The target is a CBS domain from Haloarculaceae, possibly one domain of a longer protein.

Target sequence: MTVGVETAGPDATVEALAMRLEQADVGCLIIEEEMQPVGIVTDRDLATRVDARDRPASDVPARDVMTADPVTISADADVFAAPRIMRDNAVRRLIAVNDNGTVVGIITLDDLMRLFVDGMDDLTDVIDAESPIY

Starting binder, a 90-residue minibinder: SNELLLRAFNALMNFLFKLGKKNGFSKELRRLEERAQRLLERYERNSDDDDDDDDVDMEVFMQFFDLREDVMEFVRRERRRRRRRRRRRR

Folding the sequences together gives this model.
Amino acid sequence: MTVGVETAGPDATVEALAMRLEQADVGCLIIEEEMQPVGIVTDRDLATRVDARDRPASDVPARDVMTADPVTISADADVFAAPRIMRDNAVRRLIAVNDNGTVVGIITLDDLMRLFVDGMDDLTDVIDAESPIY
Amino acid sequence: SNELLLRAFNALMNFLFKLGKKNGFSKELRRLEERAQRLLERYERNSDDDDDDDDVDMEVFMQFFDLREDVMEFVRRERRRRRRRRRRRR
């Protein structure tokens, strides 16, 4: 299965998380335990939460800096249900899960904006290609 | 990001303009255009304060999404009207 999201275990160190974020060129990682999402860590979280603890990054586990209990959405859900879920839960990212609760992806506000832009451009192209029937 | 939101506004405005040129600028379409313009103006006022972070203002995003849903409903109604006109022409 191709995973479109980067994950790490709750015992992974902040040092390992930072390397993973840089290598994958992503802004966040899903913290996963037994294939289930247990947290999320952003690059901003690493910069701010480790400094506040004044501990070396090699000694801080992901569970100590992650945002626990991340909000999820079914991978089969209509993607345009995501904005309401984000608003209702005051989050800017959702973890997509399959029927088993296994992480299969992440949806961000930027992803939704890109989807919107592409959708509007596609519809505009259809309108441009169609002659008025009148 | 703020740049992506601006792209989304531009895409929506372009779509509404193109739709109006093809099908005519009904009252409802003009109201949708006016809502889009007011939301863009609100966005521009807020973004002048601090616009180098990656965080999109959630309230602006949600109002934009609500507007997008109203636009899509308008489009669906217009396509239904066109299908009914074709059937009646028979």

Every structure here was computed, and every change in binding is a structure prediction model's estimate rather than a measurement, so whether any of these designs really binds is unknown.

The first variant combined D57T, D66P and R82M. In the starting design, D57 sat in the loop before the binder's third helix and only grazed target R92. D66, in that helix, made slight contact with target R87, and R82, near its far end, did the same with target E130. The triple variant was predicted to be deleterious, and the starting design remained the incumbent. The model placed the variant without confidence, so its new contacts can't be read. Proline tends to disrupt helices, which may make D66P a liability, but the three substitutions were not separated.

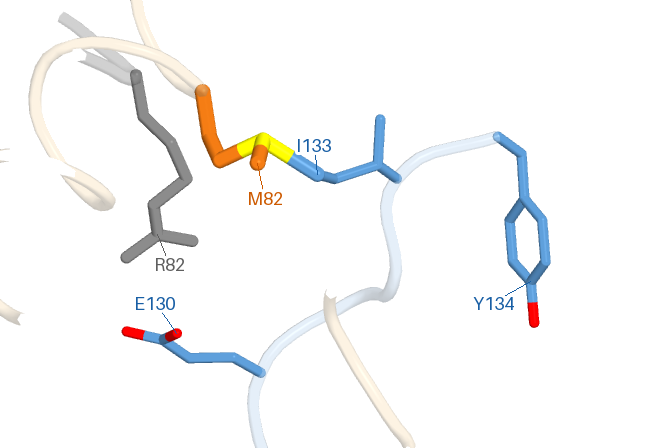
R82M, with the old side chain in gray, the new one in orange and target residues E130, I133 and Y134 in blue. Only one of the repeated predictions is pictured each time, with dashes for its possible hydrogen bonds; the text follows the consensus of the predictions, so the two can differ.

The next variant carried F15L, K18F and M72L. F15, on the first helix, packed against target M120, L123, T124 and I127. K18, one turn along, lay against T124 and formed a salt bridge with target D128, while M72 on the third helix touched L123. Predicted affinity was lower, and the incumbent stayed. L15 kept only T124, F18 packed on T124, I127 and D128, and L72 just brushed L123. Lost charge pairing at D128 and a smaller side chain at 15 probably both hurt, though their shares are unknown.

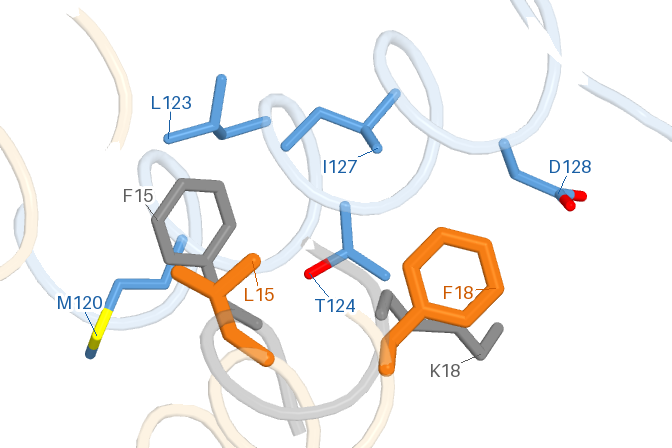
F15L and K18F beside target residues M120, L123, T124, I127 and D128.

F64L was tried alone. F64, on the third helix, packed against target F116. The substitution was predicted to be advantageous, and the variant became the incumbent. L64 still packed against F116, so the contacts themselves don't explain the gain.

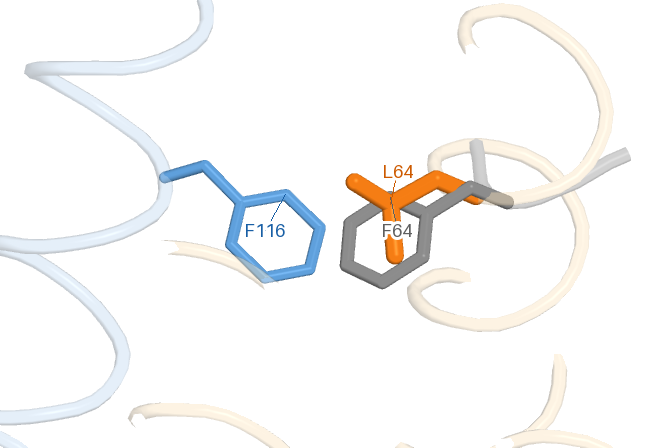
F64L beside target residue F116.

L4D, R7F and R68D were then made together. L4, near the start of the first helix, packed on target D110, M113 and R114. R7 made marginal contact with target V117, and R68 on the third helix lay across target F80 and F116. This variant scored far below the incumbent, which was kept. No trustworthy placement came out of the model, so the new contacts are unknown. L4D swapped a nonpolar side chain for a negative one close to the like-charged D110, a plausible source of harm, but the other two substitutions may have contributed.

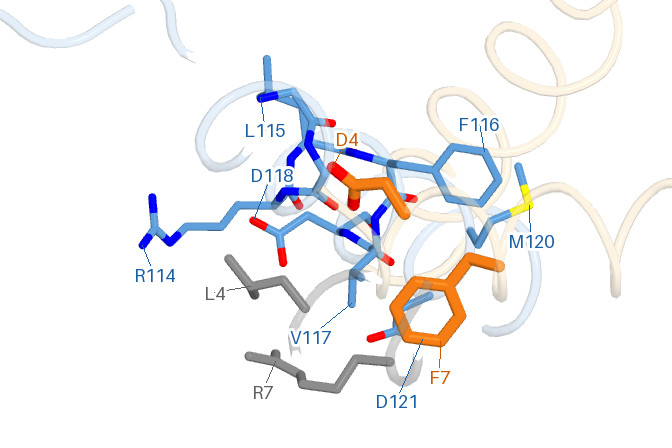
L4D and R7F, with the variant laid onto the earlier design's pose, near target residues including D110's neighbors M113 and R114, as well as V117 and D121.

The following variant held A8G, V56M and L64K. A8 on the first helix and L64 on the third both packed on target F116, while V56, in the loop, lightly touched target R92 and M113. The combination was predicted to be severely damaging and was dropped. Again the pose was too uncertain to show what the new residues did. A charged lysine is a poor match for the aromatic, nonpolar F116, which may explain part of the loss.

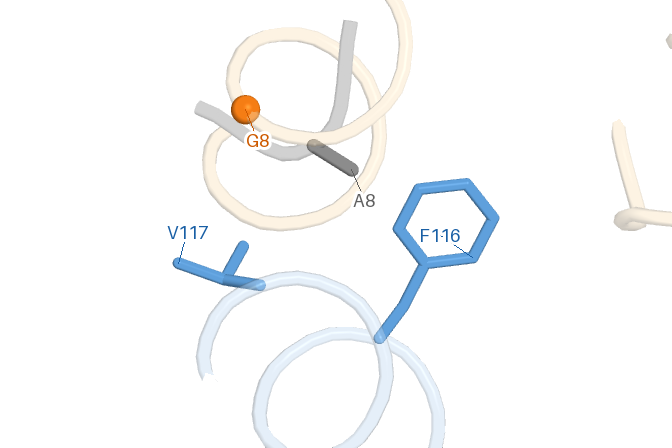
A8G, with the variant laid onto the earlier design's pose, near target residues F116 and V117.

S1A, L5V and D66E came next. The backbone of S1 hydrogen-bonded to target D110, L5 packed on M113, and D66 sat at the edge of R87. The variant was predicted to be neutral, and the incumbent was retained. E66 now formed a salt bridge with R87, but A1 had no steady contact and V5 barely reached M113. The new charge pair may have offset those losses; the combined result can't confirm it.

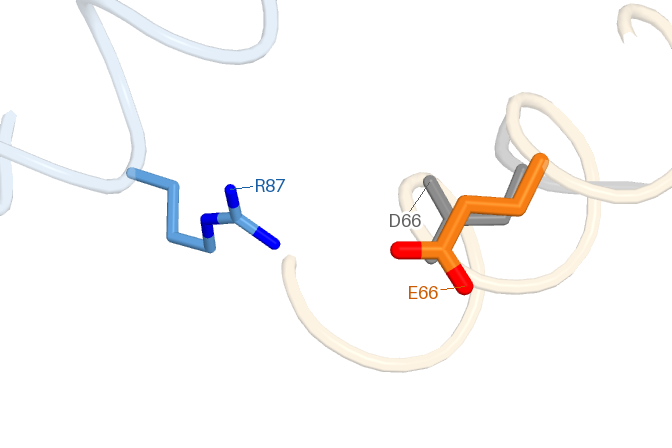
D66E beside target residue R87.

Another variant joined A11R, R79M and R82Y. A11, on the first helix, packed on target V117 and M120. Toward the end of the third helix, R79 formed a salt bridge with target E130 and R82 packed on I133. Predicted affinity was essentially unchanged, so the incumbent stayed. R11 kept both of A11's contacts and added a salt bridge with target D121, whereas M79 and Y82 made no steady contact. One charge pair was gained and another lost, which may be why the result balanced out.

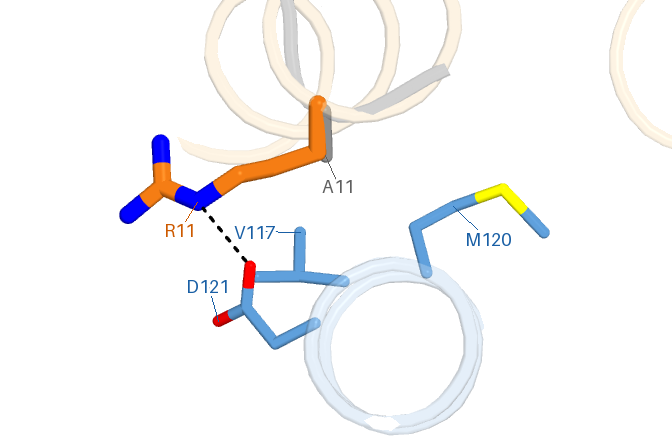
A11R beside target residues V117, M120 and D121.

V56A, L64I and F65M were tested together. V56 had its light contact with R92 and M113, L64 packed on F116, and F65, on the third helix, packed on target F80, P83, L112 and F116. The set was predicted to be tolerated, with no real change, and was not carried forward. A56 lost steady contact, I64 held F116, and M65 kept all its partners except L112. Nonpolar side chains remained at 64 and 65, which probably helped preserve the interface.

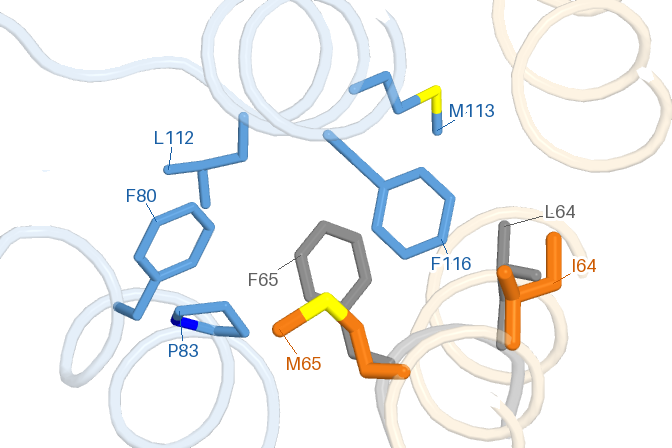
L64I and F65M near target residues F80, P83, L112, M113 and F116.

L12P, F61Y and R79F formed the next variant. L12, on the first helix, packed on F116. F61, on the third, packed on P83, L109, L112 and M113, and R79 paired with E130. The variant scored far below the incumbent, which was kept. P12 still met F116, but Y61 retained only L109 and M113, and F79 had no steady contact. Proline within a helix is a likely culprit, although the lost contacts at 61 and 79 could also matter.

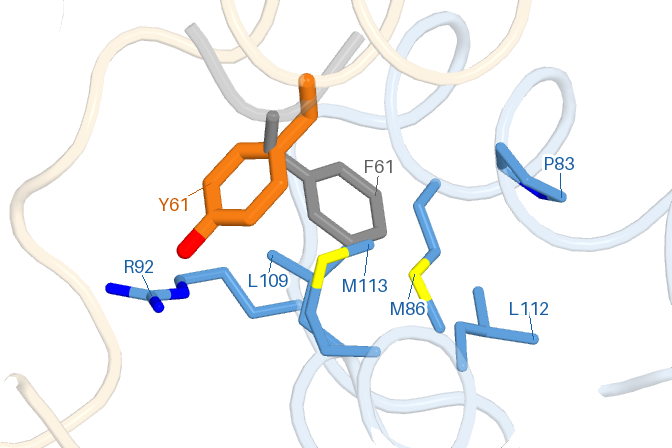
F61Y near target residues P83, M86, R92, L109, L112 and M113.

F15Y, F65W and R80A followed. F15 packed on M120, L123 and T124 in the incumbent, F65 on F80, P83, L112 and F116, and R80 had no steady contact with the target. The variant was expected to enhance affinity and became the new incumbent. Y15 kept its partners and added I127; W65 held F80, P83 and F116 but not L112; A80 remained without contact. Both contacting positions stayed large and aromatic, which seems to suit these nonpolar surfaces, but no single substitution can claim the gain.

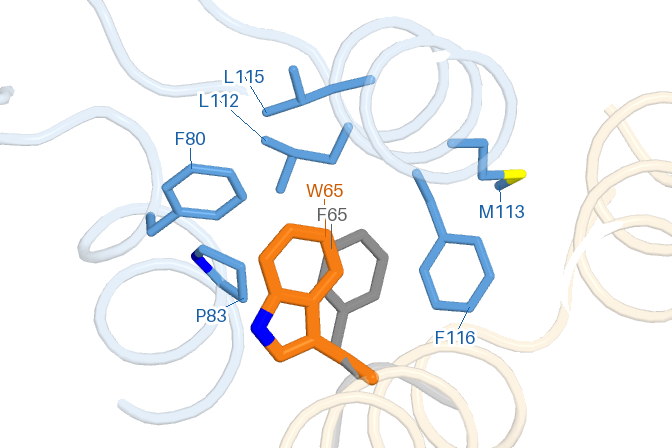
F65W near target residues F80, P83, L112, M113, L115 and F116.

Y15H was then combined with D54L and D57E. Y15 packed on M120, L123, T124 and I127. In the loop, D54 lightly touched target R44 and R92, and D57 had no steady contact. The variant was predicted to reduce affinity, leaving the incumbent in place. H15 kept M120, L123 and I127 and hydrogen-bonded to T124, L54 packed on R92, and E57 paired with R92 while packing on M113. E57 also lay close to D110, where like charges may have offset some of the benefit.

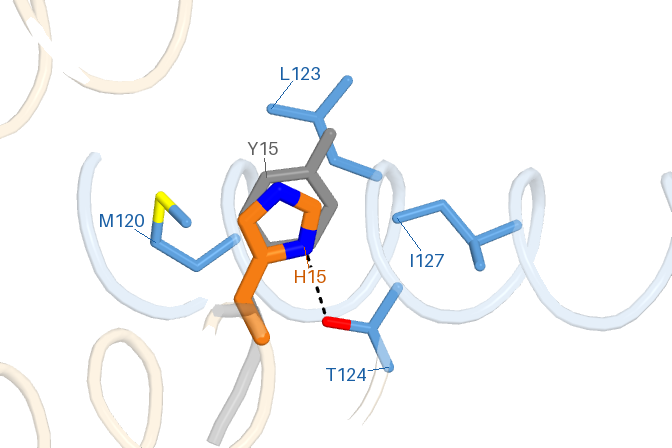
Y15H beside target residues M120, L123, T124 and I127.

E78A was a single substitution. E78, late in the third helix, packed on target I133 and Y134. The change was predicted to be neutral, and the incumbent was kept. A78 still packed on I133 but not Y134, suggesting that the longer, charged side chain was not essential here.

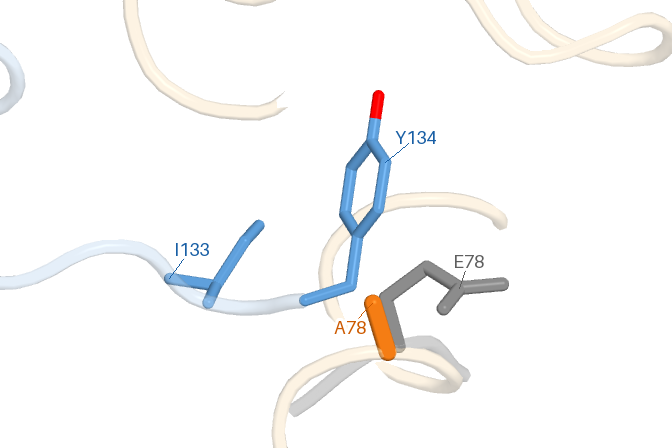
E78A beside target residues I133 and Y134.

V75I was also made alone. V75, on the third helix, packed on I133. The variant scored level with the incumbent, which stayed. I75 had no steady target contact, and N23, on the first helix, lost its contacts with I133 as well. Why those losses carried no predicted cost is not clear from the contacts.

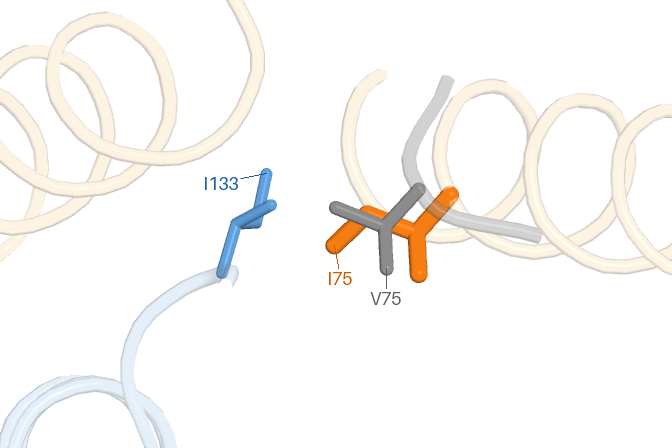
V75I beside target residue I133.

M58F was the sole change in another variant. M58, at the start of the third helix, packed on target A90, R92 and L109. Predicted affinity did not shift, and the incumbent was retained. F58 kept R92 and L109 and exchanged A90 for M86, so one large nonpolar side chain appears to have stood in for another.

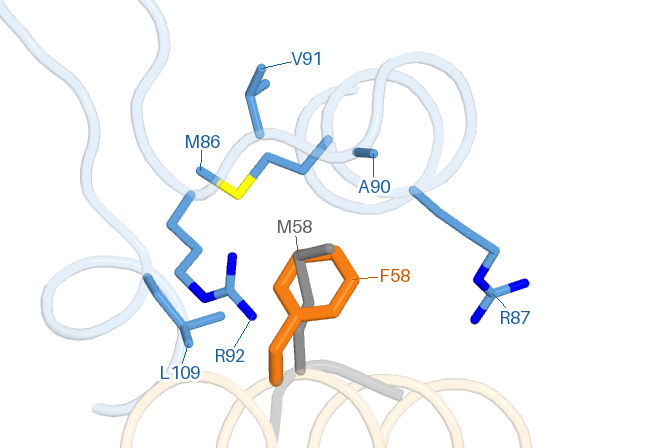
M58F near target residues M86, R87, A90, V91, R92 and L109.

Y15F, M62R and L64N were introduced together. Y15 had its four contacts, M62 on the third helix packed on P83 and R87, and L64 packed on F116. The variant was predicted to be strongly deleterious and was rejected. Its pose was not confident, so the new contacts are unreadable. M62R brought a positive charge toward the like-charged R87, and that may have hurt, but the three effects can't be told apart.

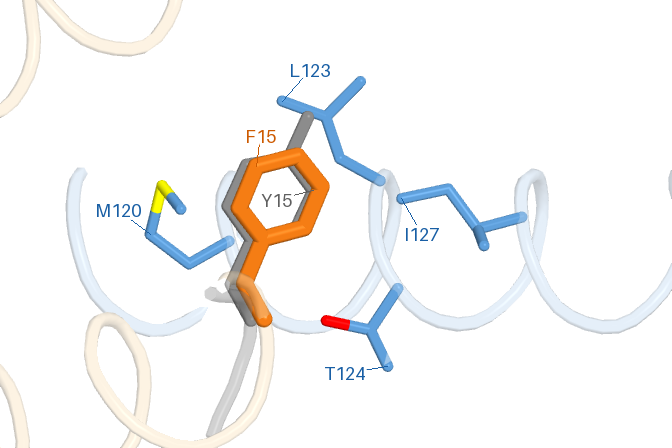
Y15F beside target residues M120, L123, T124 and I127.

L4A tested position 4 alone. L4 packed on D110, M113 and R114. The variant was predicted to have lower affinity, and the incumbent stayed. A4 reached only M113, consistent with the smaller side chain covering less of the target. R7 and N23 also lost contacts elsewhere.

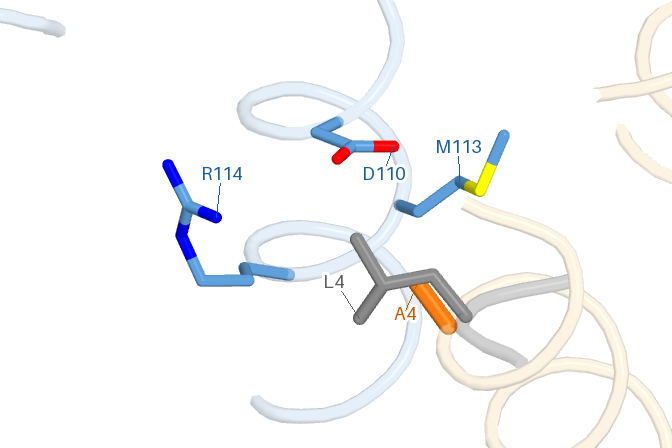
L4A beside target residues D110, M113 and R114.

A11H, K22F and F74L made up the next variant. A11 packed on V117 and M120. K22, near the end of the first helix, packed on I127 and P132, and its side chain hydrogen-bonded to the backbone of D128 and E130. F74, on the third helix, packed on Y134. The variant scored far below the incumbent, which was kept. H11 held its contacts and hydrogen-bonded to D121, but F22 kept only I127 and L74 had no steady contact. Phenylalanine's side chain can't form the hydrogen bonds lysine made, a probable part of the loss.

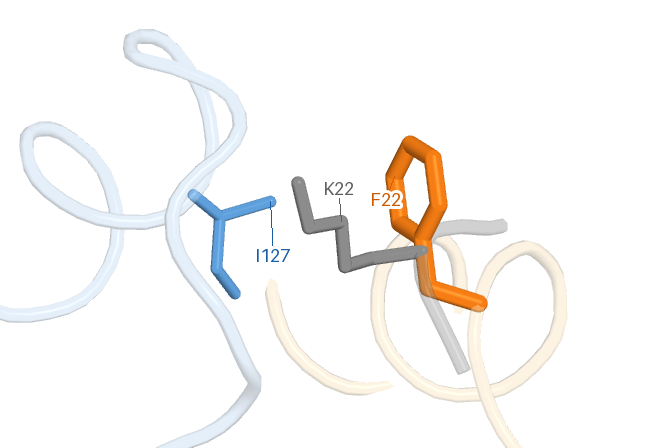
K22F beside target residue I127, with the old binder laid onto the new pose.

The best design overall was the F15Y + F65W + R80A variant, which also carried the earlier F64L. Its predicted affinity was far higher than the starting design's.

Best design: SNELLLRAFNALMNYLFKLGKKNGFSKELRRLEERAQRLLERYERNSDDDDDDDDVDMEVFMQLWDLREDVMEFVRRERARRRRRRRRRR

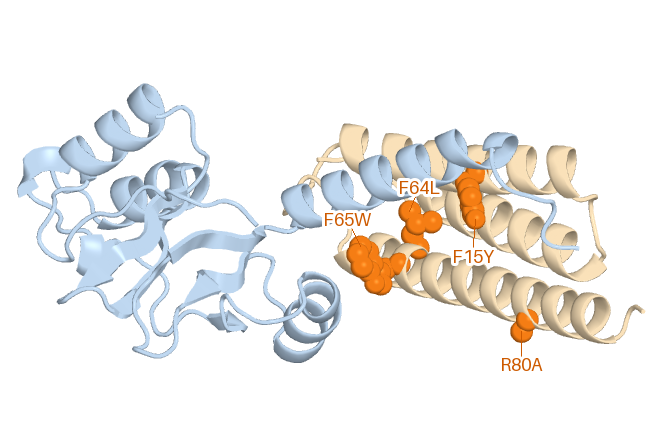
The whole final complex, with the target in pale blue, the binder in pale orange and the side chains that differ from the start as orange spheres.

The predictions favor a binder that covers this target's nonpolar helical surface with two helices. On the first, position 4 wants a leucine-sized nonpolar side chain over D110, M113 and R114; shrinking it to alanine was costly by itself. Position 15 appears to want a large aromatic against M120, L123, T124 and I127, with tyrosine in the best design, though every change there came in company. On the third helix, position 64 suits leucine against F116. Isoleucine was tolerated in a mixed variant, while lysine and asparagine appeared only in variants that fared much worse. Position 65 favors a broad nonpolar side chain on F80, P83 and F116, with tryptophan in the best design and methionine tolerated in company.

At the edges, K18 and K22 are worth keeping for their polar contacts around D128 and E130, although their replacements were never tested alone. Positions 58, 75 and 78 look more forgiving: M58F, V75I and E78A each made little predicted difference. The main things to avoid are polar or charged side chains facing F116, negative charge near D110, positive charge near R87, and proline inside either helix. Those warnings rest on combined substitutions, so they are sensible cautions rather than isolated effects.